The starting design was a nanobody set against a peptidyl-prolyl cis-trans isomerase from Pseudomonadota, with its CDR3 loop reaching into a hydrophobic pocket.

Target sequence: MKCSFFGLALVLAATSSFAAAPAKETLPSGVVIETIKAGTGASPKATDTVVVNYRGTLADGTEFDSSYKRGQPATFPLNRVVPCWTQGIQHVNVGGKAKLTCPAATAYGERGIPGVIPSNATLTFEVQVLSLQ

Starting nanobody: QVQLVESGGGMVQPGGSLRLSCAASGFILGEYYTHWVRRAPGKGPEWVSTISGDGGKTSYADSVEGRFTISRDNAKNTLYLQMNSLKPEDTALYYCAKIDIRPPQPPNDYWGQGTQVTVSS

The predicted pose of the binder on its target:
Amino acid sequence: MKCSFFGLALVLAATSSFAAAPAKETLPSGVVIETIKAGTGASPKATDTVVVNYRGTLADGTEFDSSYKRGQPATFPLNRVVPCWTQGIQHVNVGGKAKLTCPAATAYGERGIPGVIPSNATLTFEVQVLSLQ
Amino acid sequence: QVQLVESGGGMVQPGGSLRLSCAASGFILGEYYTHWVRRAPGKGPEWVSTISGDGGKTSYADSVEGRFTISRDNAKNTLYLQMNSLKPEDTALYYCAKIDIRPPQPPNDYWGQGTQVTVSS
Repeated sequence: MKCSFFGLALVLAATSSFAAAPAKETLPSGVVIETIKAGTGASPKATDTVVVNYRGTLADGTEFDSSYKRGQPATFPLNRVVPCWTQGIQHVNVGGKAKLTCPAATAYGERGIPGVIPSNATLTFEVQVLSLQ
Repeated sequence: QVQLVESGGGMVQPGGSLRLSCAASGFILGEYYTHWVRRAPGKGPEWVSTISGDGGKTSYADSVEGRFTISRDNAKNTLYLQMNSLKPEDTALYYCAKIDIRPPQPPNDYWGQGTQVTVSS
């Protein structure tokens, strides 16, 4: 990461050493998982159905979806969601909360969703895993 | 089952107006982003306009902004496109579309049959 120079606060224990538990992982697909709150429960598997609260935002911070606006958690089979979620949520234990950064190839790609998600958009999801079904 | 039925197309002279309607069934408009898309002769689909489920966010293609207005009536479960100052370039088959965008799910597109708009001198 060539943009680490502003982060004296990012070096909590030592430069890029991340003395705390791994708060940030990057998968081979480019998906980044940043743990906000460690969960105490099981790690979801790709075949699980998860119950979550979540918020999705574009790179400029524009919110395109939120379970909070609908007033109830959402339920998704992990094998029927975008690859970013299938891959990333397996790293978020039940009870936990994480920020997922989704390269476009792991989300909506070049197509996007016109009027909602631009072509080739990197998306950010804040996801709280409440339970497995 | 999801159904979308467009109506209100027709022939108009340049500068004229039309109002398109899209009657939706099998889903509640207020819960989804819905769209107008058009297909001109010999061209692929072109996005025209989008409205959020609660109606608070609208967006338009540059080619129609200021002339077209997307709206809906949730009580009638009907989407509208008011088209003013029509130009020959607006001649197309107009579709309404529901794109199920409950991210993180892949989009699941539903389209109507389209209504023809022809703008000719």

Numbering runs sequentially along each chain and follows no antibody convention. At the CDR3 tip, P103 and P104 lay among target residues Y54, F76, V81, W85, Y108 and F125. Beside the pocket, binder residues Y33, W47, T50, I99 and I101 met the target loop running from I113 to V116. All structures and binding effects described here were computed, and would need confirming by experiment.

## Round 1: The CDR3 loop

Binding under I101L+R102I+P103S+P107R was predicted to be greatly improved. Binder R102 had sat near the like-charged target R70. In a shifted pose, I102 filled the pocket, touching target Y54, F76, V81, W85 and F125 and pairing its backbone with V82.

Binder L101 added contacts with target F64, D65 and Y108, S103 hydrogen-bonded to the target R80 backbone, and R107 found no lasting partner. Burying a hydrophobic side chain and relieving repulsion plausibly helped, although no swap was isolated. This variant became the parent, the base for further swaps.

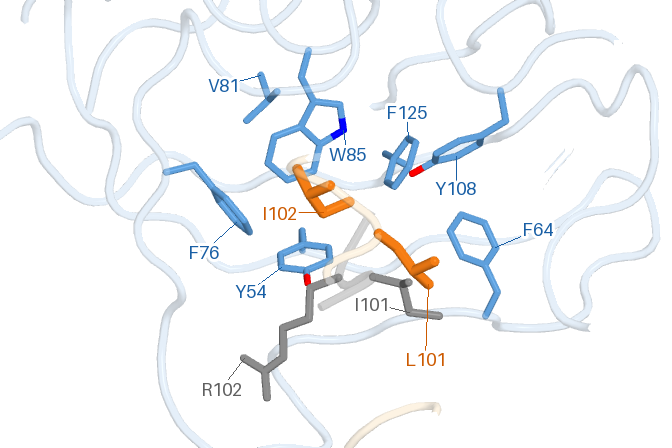
R102I and I101L near target Y54, F76 and W85, with the old binder laid onto the new pose, old side chains gray, new ones orange and target residues blue. In every panel, a dashed line is a polar contact in that particular model; the description keeps to bonds found in a majority of the models.

## Round 2: Position 33

After Y33W, the binder was expected to gain affinity over the parent. Tryptophan kept the tyrosine's packing against target V116 and added a hydrogen bond to the target F64 backbone. Tyrosine had made such a bond in the starting pose, so the indole probably suited the shifted geometry better. W33 was carried forward.

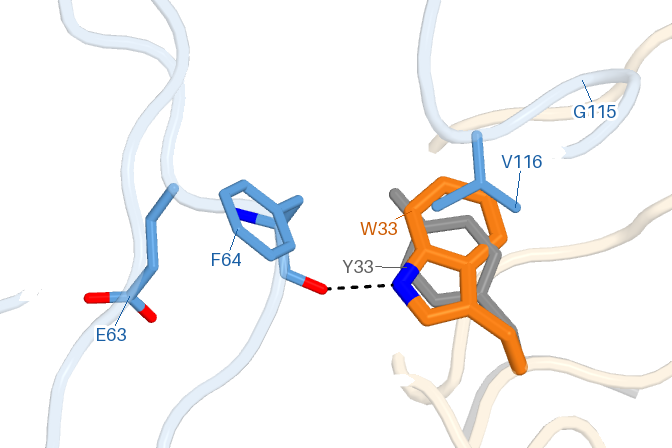
Y33W beside target F64 and V116.

## Round 3: Positions 31, 99, 101 and 102

In the E31D+I99L+L101A+I102V variant, predicted recognition was far poorer. No reliable placement emerged, so new contacts could not be assigned. Shortening binder L101 and I102 together may have removed too much hydrophobic surface from the pocket and its edge. The parent was kept.

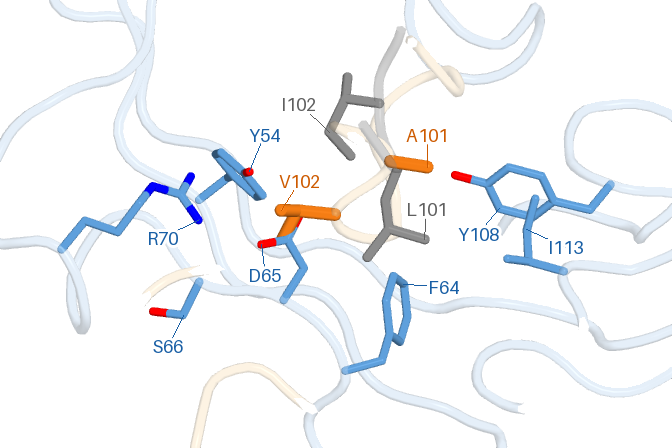
I102V and L101A laid onto the parent's pose, near target Y54, F64 and Y108.

## Round 4: Positions 33, 50, 103 and 104

Modelled binding under W33L+T50Y+S103D+P104T was severely impaired. In the parent, binder W33, T50 and S103 had hydrogen-bonded to the target backbone at F64, P114 and R80, respectively. Such bonds depend on side-chain reach and were probably disrupted, but the complex was too uncertain to tell. The swaps were dropped.

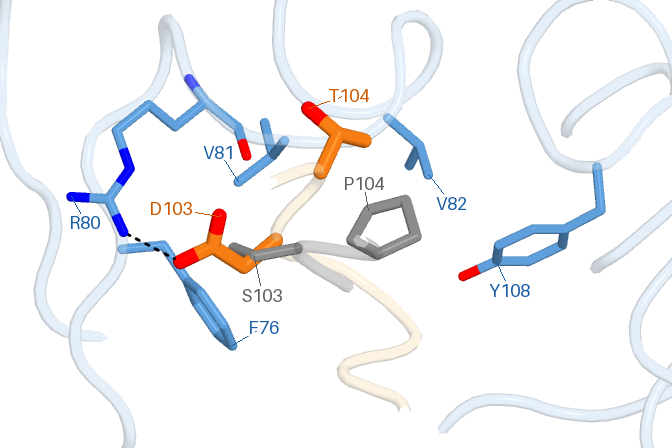
P104T and S103D near target R80, V81 and V82.

## Round 5: Position 31

After E31L, predicted affinity was about level with the parent's. Leucine rested against target R70 as glutamate had, suggesting that this contact did not need a negative charge. The parent stayed unchanged.

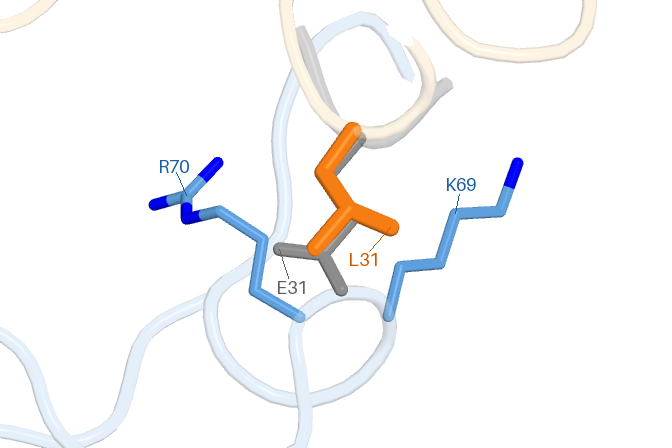
E31L beside target K69 and R70.

## Round 6: Position 33 and the CDR3 tip

In the W33Y+I102A+S103G+P104R variant, computed recognition was much poorer. Binder A102 still touched target Y54 and F76 but no longer reached V81, W85 or F125. Binder Y33 lacked the bond to target F64, and R104 brought positive charge near target R80. An underfilled pocket and repulsion may both have contributed, and the variant was set aside.

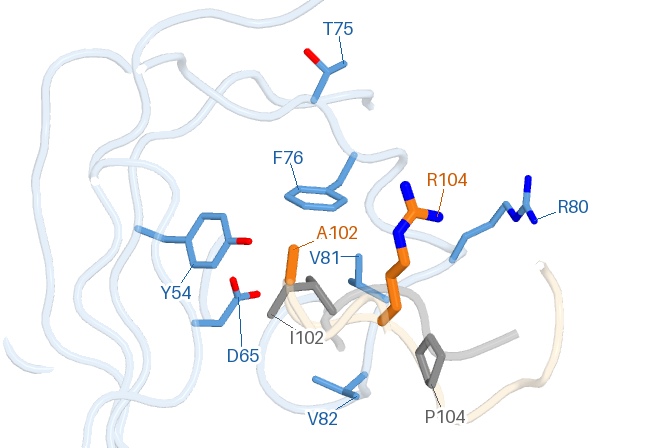
I102A and P104R among target Y54, F76 and R80.

## Round 7: Positions 33, 101 and 105

Binding under W33Y+L101P+Q105G was predicted to be greatly impaired. No dependable pose was found. Binder L101 had packed at the pocket's edge and bonded through its backbone to target Y108. Proline restricts a backbone while glycine loosens it, so CDR3 may have lost its fitting shape. The parent stood.

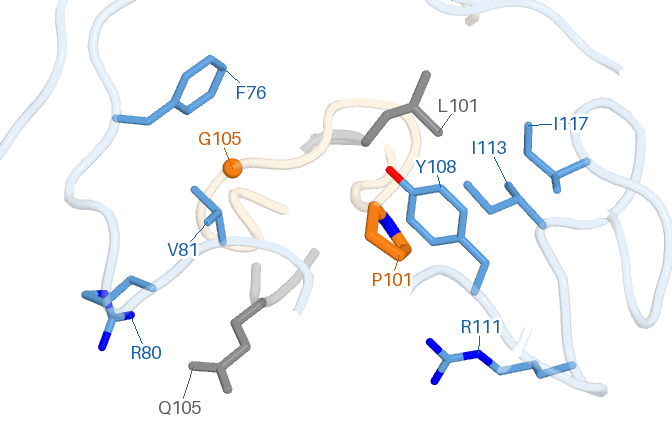
L101P and Q105G near target R80, Y108 and I113.

## Round 8: Positions 32, 33, 101 and 104

After Y32P+W33Y+L101R+P104S, the binder showed a large loss in computed affinity. Its placement was unresolved. Arginine put a charge where leucine had met the nonpolar target F64, I113 and V116, and proline may have distorted CDR1, but neither effect was separable. Nothing was retained.

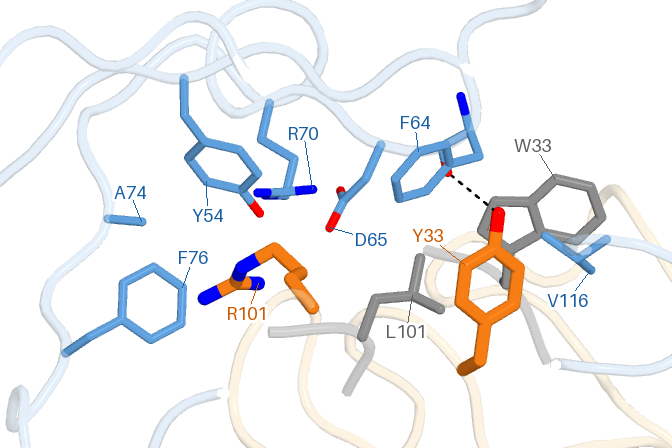
L101R and W33Y near target F64, D65 and V116.

## Round 9: Position 102

In the I102L variant, predicted recognition was poorer. Leucine kept most pocket contacts but lost target V81, and binder S103 lost its bond to target R80. Since leucine and isoleucine are isomers, the pocket appeared sensitive to where the side chain branched. I102 remained.

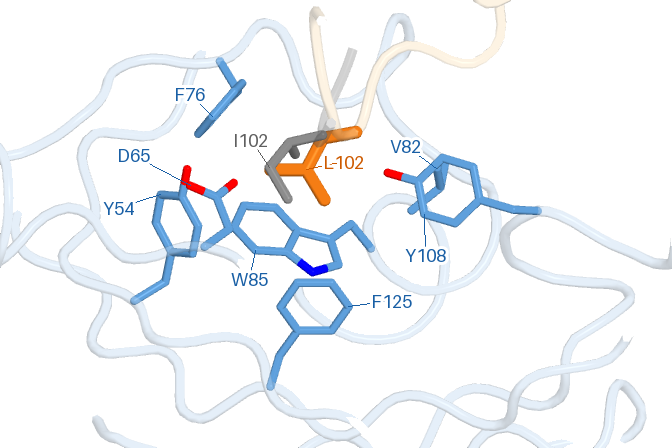
I102L among target Y54, F76, W85 and F125.

## Round 10: Positions 31, 57 and 104

Modelled binding under E31L+K57R+P104V was improved. Binder L31 still lay against target R70. Where K57 had only grazed target T62, R57 hydrogen-bonded to the target E63 backbone. V104 extended the proline's packing from target V82 to R80 and V81, and paired its backbone with R80. The bond to target Y108 passed from binder L101 to I102, while S103 released target R80.

E31L alone had been neutral, which pointed toward the other swaps: arginine reaches farther than lysine, and valine has the backbone NH that proline lacks. All three entered the parent.

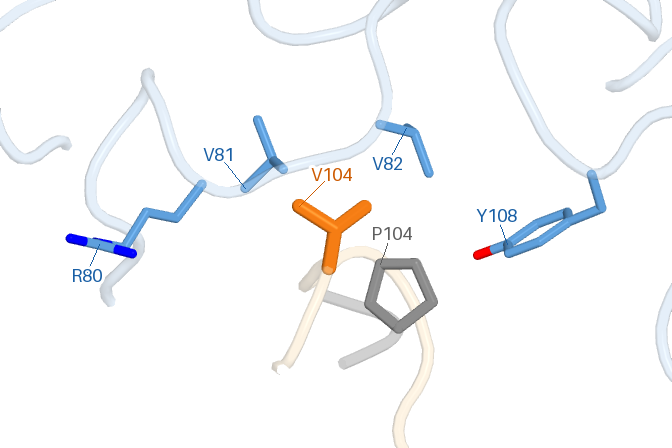
P104V beside target R80, V81 and V82.

## Round 11: Positions 31, 102 and 104

After L31D+I102V+V104L, the binder was expected to lose affinity relative to the parent. Each swapped residue kept its partners, so those contacts did not explain the loss. Valine may have filled the pocket less fully, and binder R57 now lay near the like-charged target K69. The parent was retained.

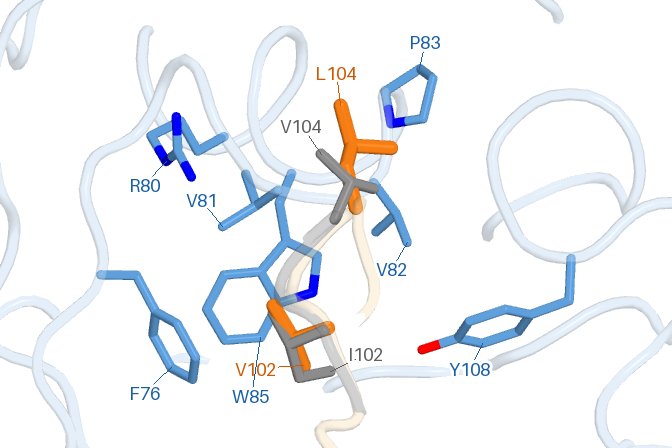
I102V and V104L near target F76, V81 and W85.

## Round 12: Position 33

In the W33L variant, computed recognition was far poorer. Leucine still touched target V116 but could not hydrogen-bond to the F64 backbone. Binder T50 also lost its bond to target P114, and I99 its contact with target I113. The indole therefore seemed to help seat that whole target loop, and W33 stayed.

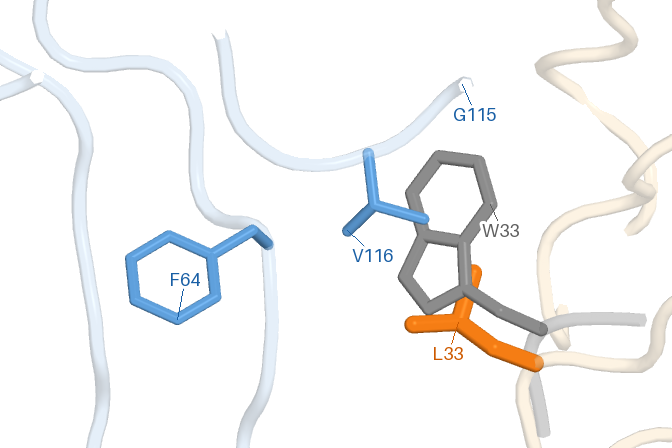
W33L beside target F64, G115 and V116.

## Round 13: Position 102

Binding under I102S was predicted to be severely impaired. Serine merely brushed target Y54, D65 and F76, giving up both the deep packing and the backbone bonds to target V82 and Y108. This single swap strongly suggested that a small polar group could not anchor CDR3 in the aromatic pocket. It was discarded.

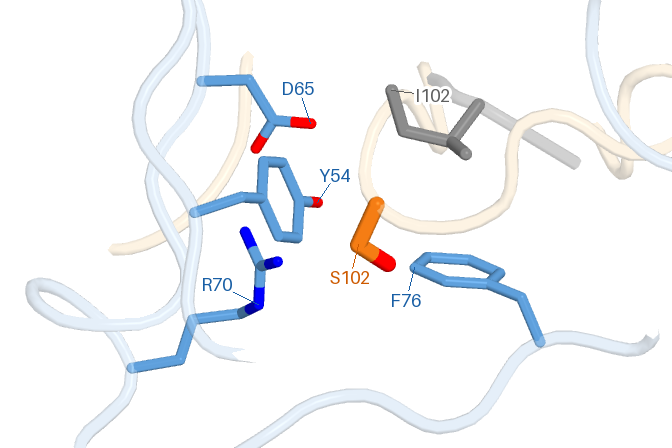
I102S near target Y54, D65 and F76, with the old binder laid onto the new pose.

## Round 14: Positions 32, 33, 101 and 102

After Y32Q+W33F+L101I+I102E, predicted affinity fell far below the parent's. No trustworthy complex emerged. Glutamate would be costly to bury in the pocket, and phenylalanine lacks the indole's hydrogen-bond donor, although either explanation remained conjecture. The parent was unchanged.

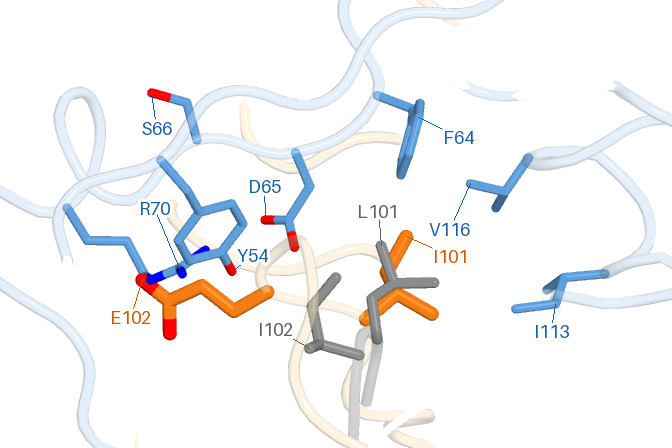
I102E and L101I laid onto the parent's pose, near target Y54, F64 and D65.

## Round 15: Positions 31, 32, 57 and 103

In the L31Y+Y32L+R57K+S103G variant, modelled recognition was much poorer. Binder Y31 maintained contact with target R70, but L32 did not, and K57 lost the bond to target E63. G103 touched the target as lightly as serine had. Weaker peripheral contacts and a looser CDR3 may have added up. None of the swaps was kept.

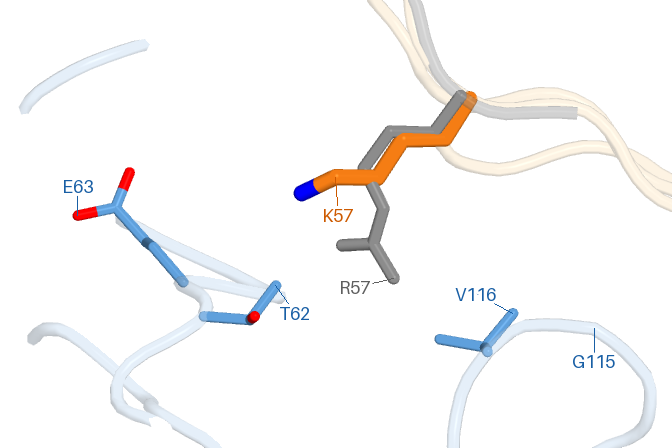
R57K beside target T62 and E63.

## Round 16: Position 50

Computed binding under T50L was greatly impaired. Threonine had hydrogen-bonded to the target P114 backbone and nestled against G115, whereas leucine only skimmed I113 and V116. Binder W47 and I99 also lost their hold on that loop, despite new contacts elsewhere. A small hydroxyl-bearing side chain apparently suited this close approach, and T50 remained.

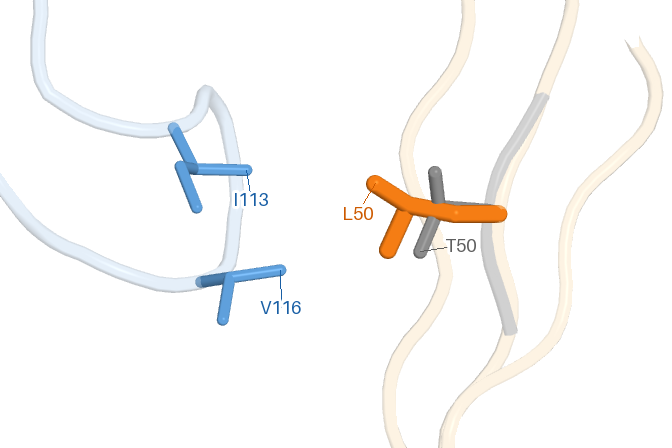
T50L near target I113 and V116, with the old binder laid onto the new pose.

## Round 17: Position 99

After I99W, a large loss in affinity was predicted. Despite its size, tryptophan scarcely met target I113, against which isoleucine had packed, and binder T50 lost its bond to target P114. The bulky ring probably disturbed the seating of the target loop. The parent kept I99.

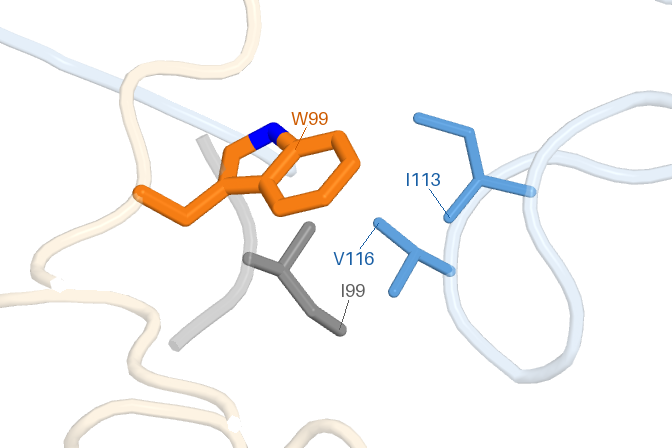
I99W beside target I113 and V116.

## Round 18: Position 104

In the V104D variant, predicted recognition was essentially intact. Aspartate lost contact with target V82 but kept the packing against R80 and V81 and the backbone bond to R80. Tolerance of such different chemistry suggested that the backbone mattered more here than the side chain. Without a clear gain, V104 stayed.

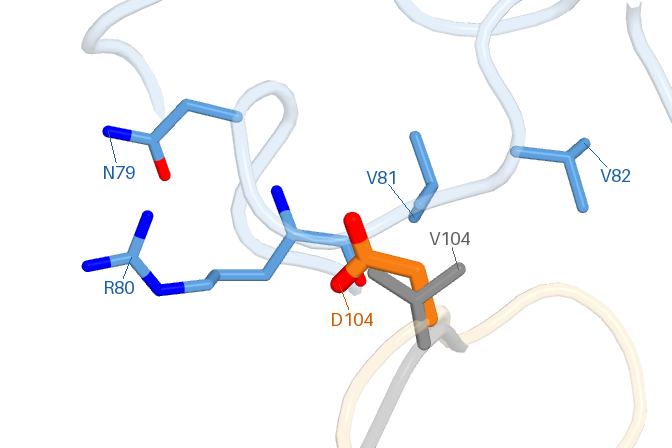
V104D beside target R80, V81 and V82.

## The resulting design

The best design was that of round 10, predicted to bind far better than the start. It carried E31L+Y33W+K57R+I101L+R102I+P103S+P104V+P107R.

Final nanobody: QVQLVESGGGMVQPGGSLRLSCAASGFILGLYWTHWVRRAPGKGPEWVSTISGDGGRTSYADSVEGRFTISRDNAKNTLYLQMNSLKPEDTALYYCAKIDLISVQPRNDYWGQGTQVTVSS

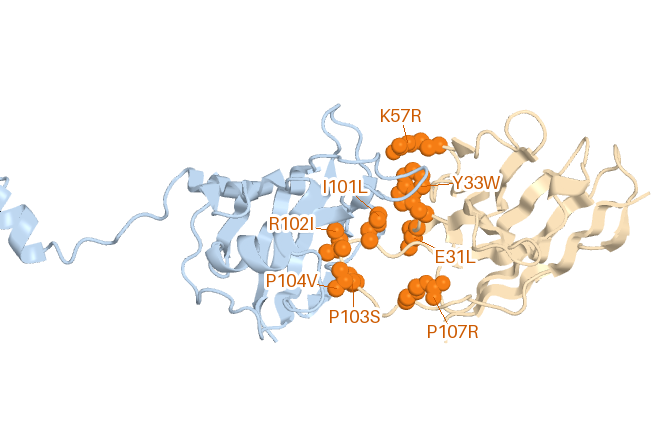
The whole final complex, with the target pale blue, the binder pale orange and side chains that differ from the start as orange spheres.

The predictions favored a hydrophobic anchor at binder position 102, filling the target's aromatic pocket while its backbone bonded to target V82 and Y108. Isoleucine did better than leucine and far better than serine. They also favored a close fit around the target's I113 to V116 loop, supplied by binder tryptophan at 33, threonine at 50 and a compact aliphatic residue at 99. The hydrogen bonds from W33 and T50 went to the target backbone, and leucine served poorly at either position.

Binder Y32, R57 and L101 were supported only by combined swaps, while positions 31 and 104 accepted either an aliphatic or an acidic side chain. The predictions argued against a small or polar residue at 102, extra bulk at 50 or 99, and removal of the hydrogen-bond donors at 33 and 50.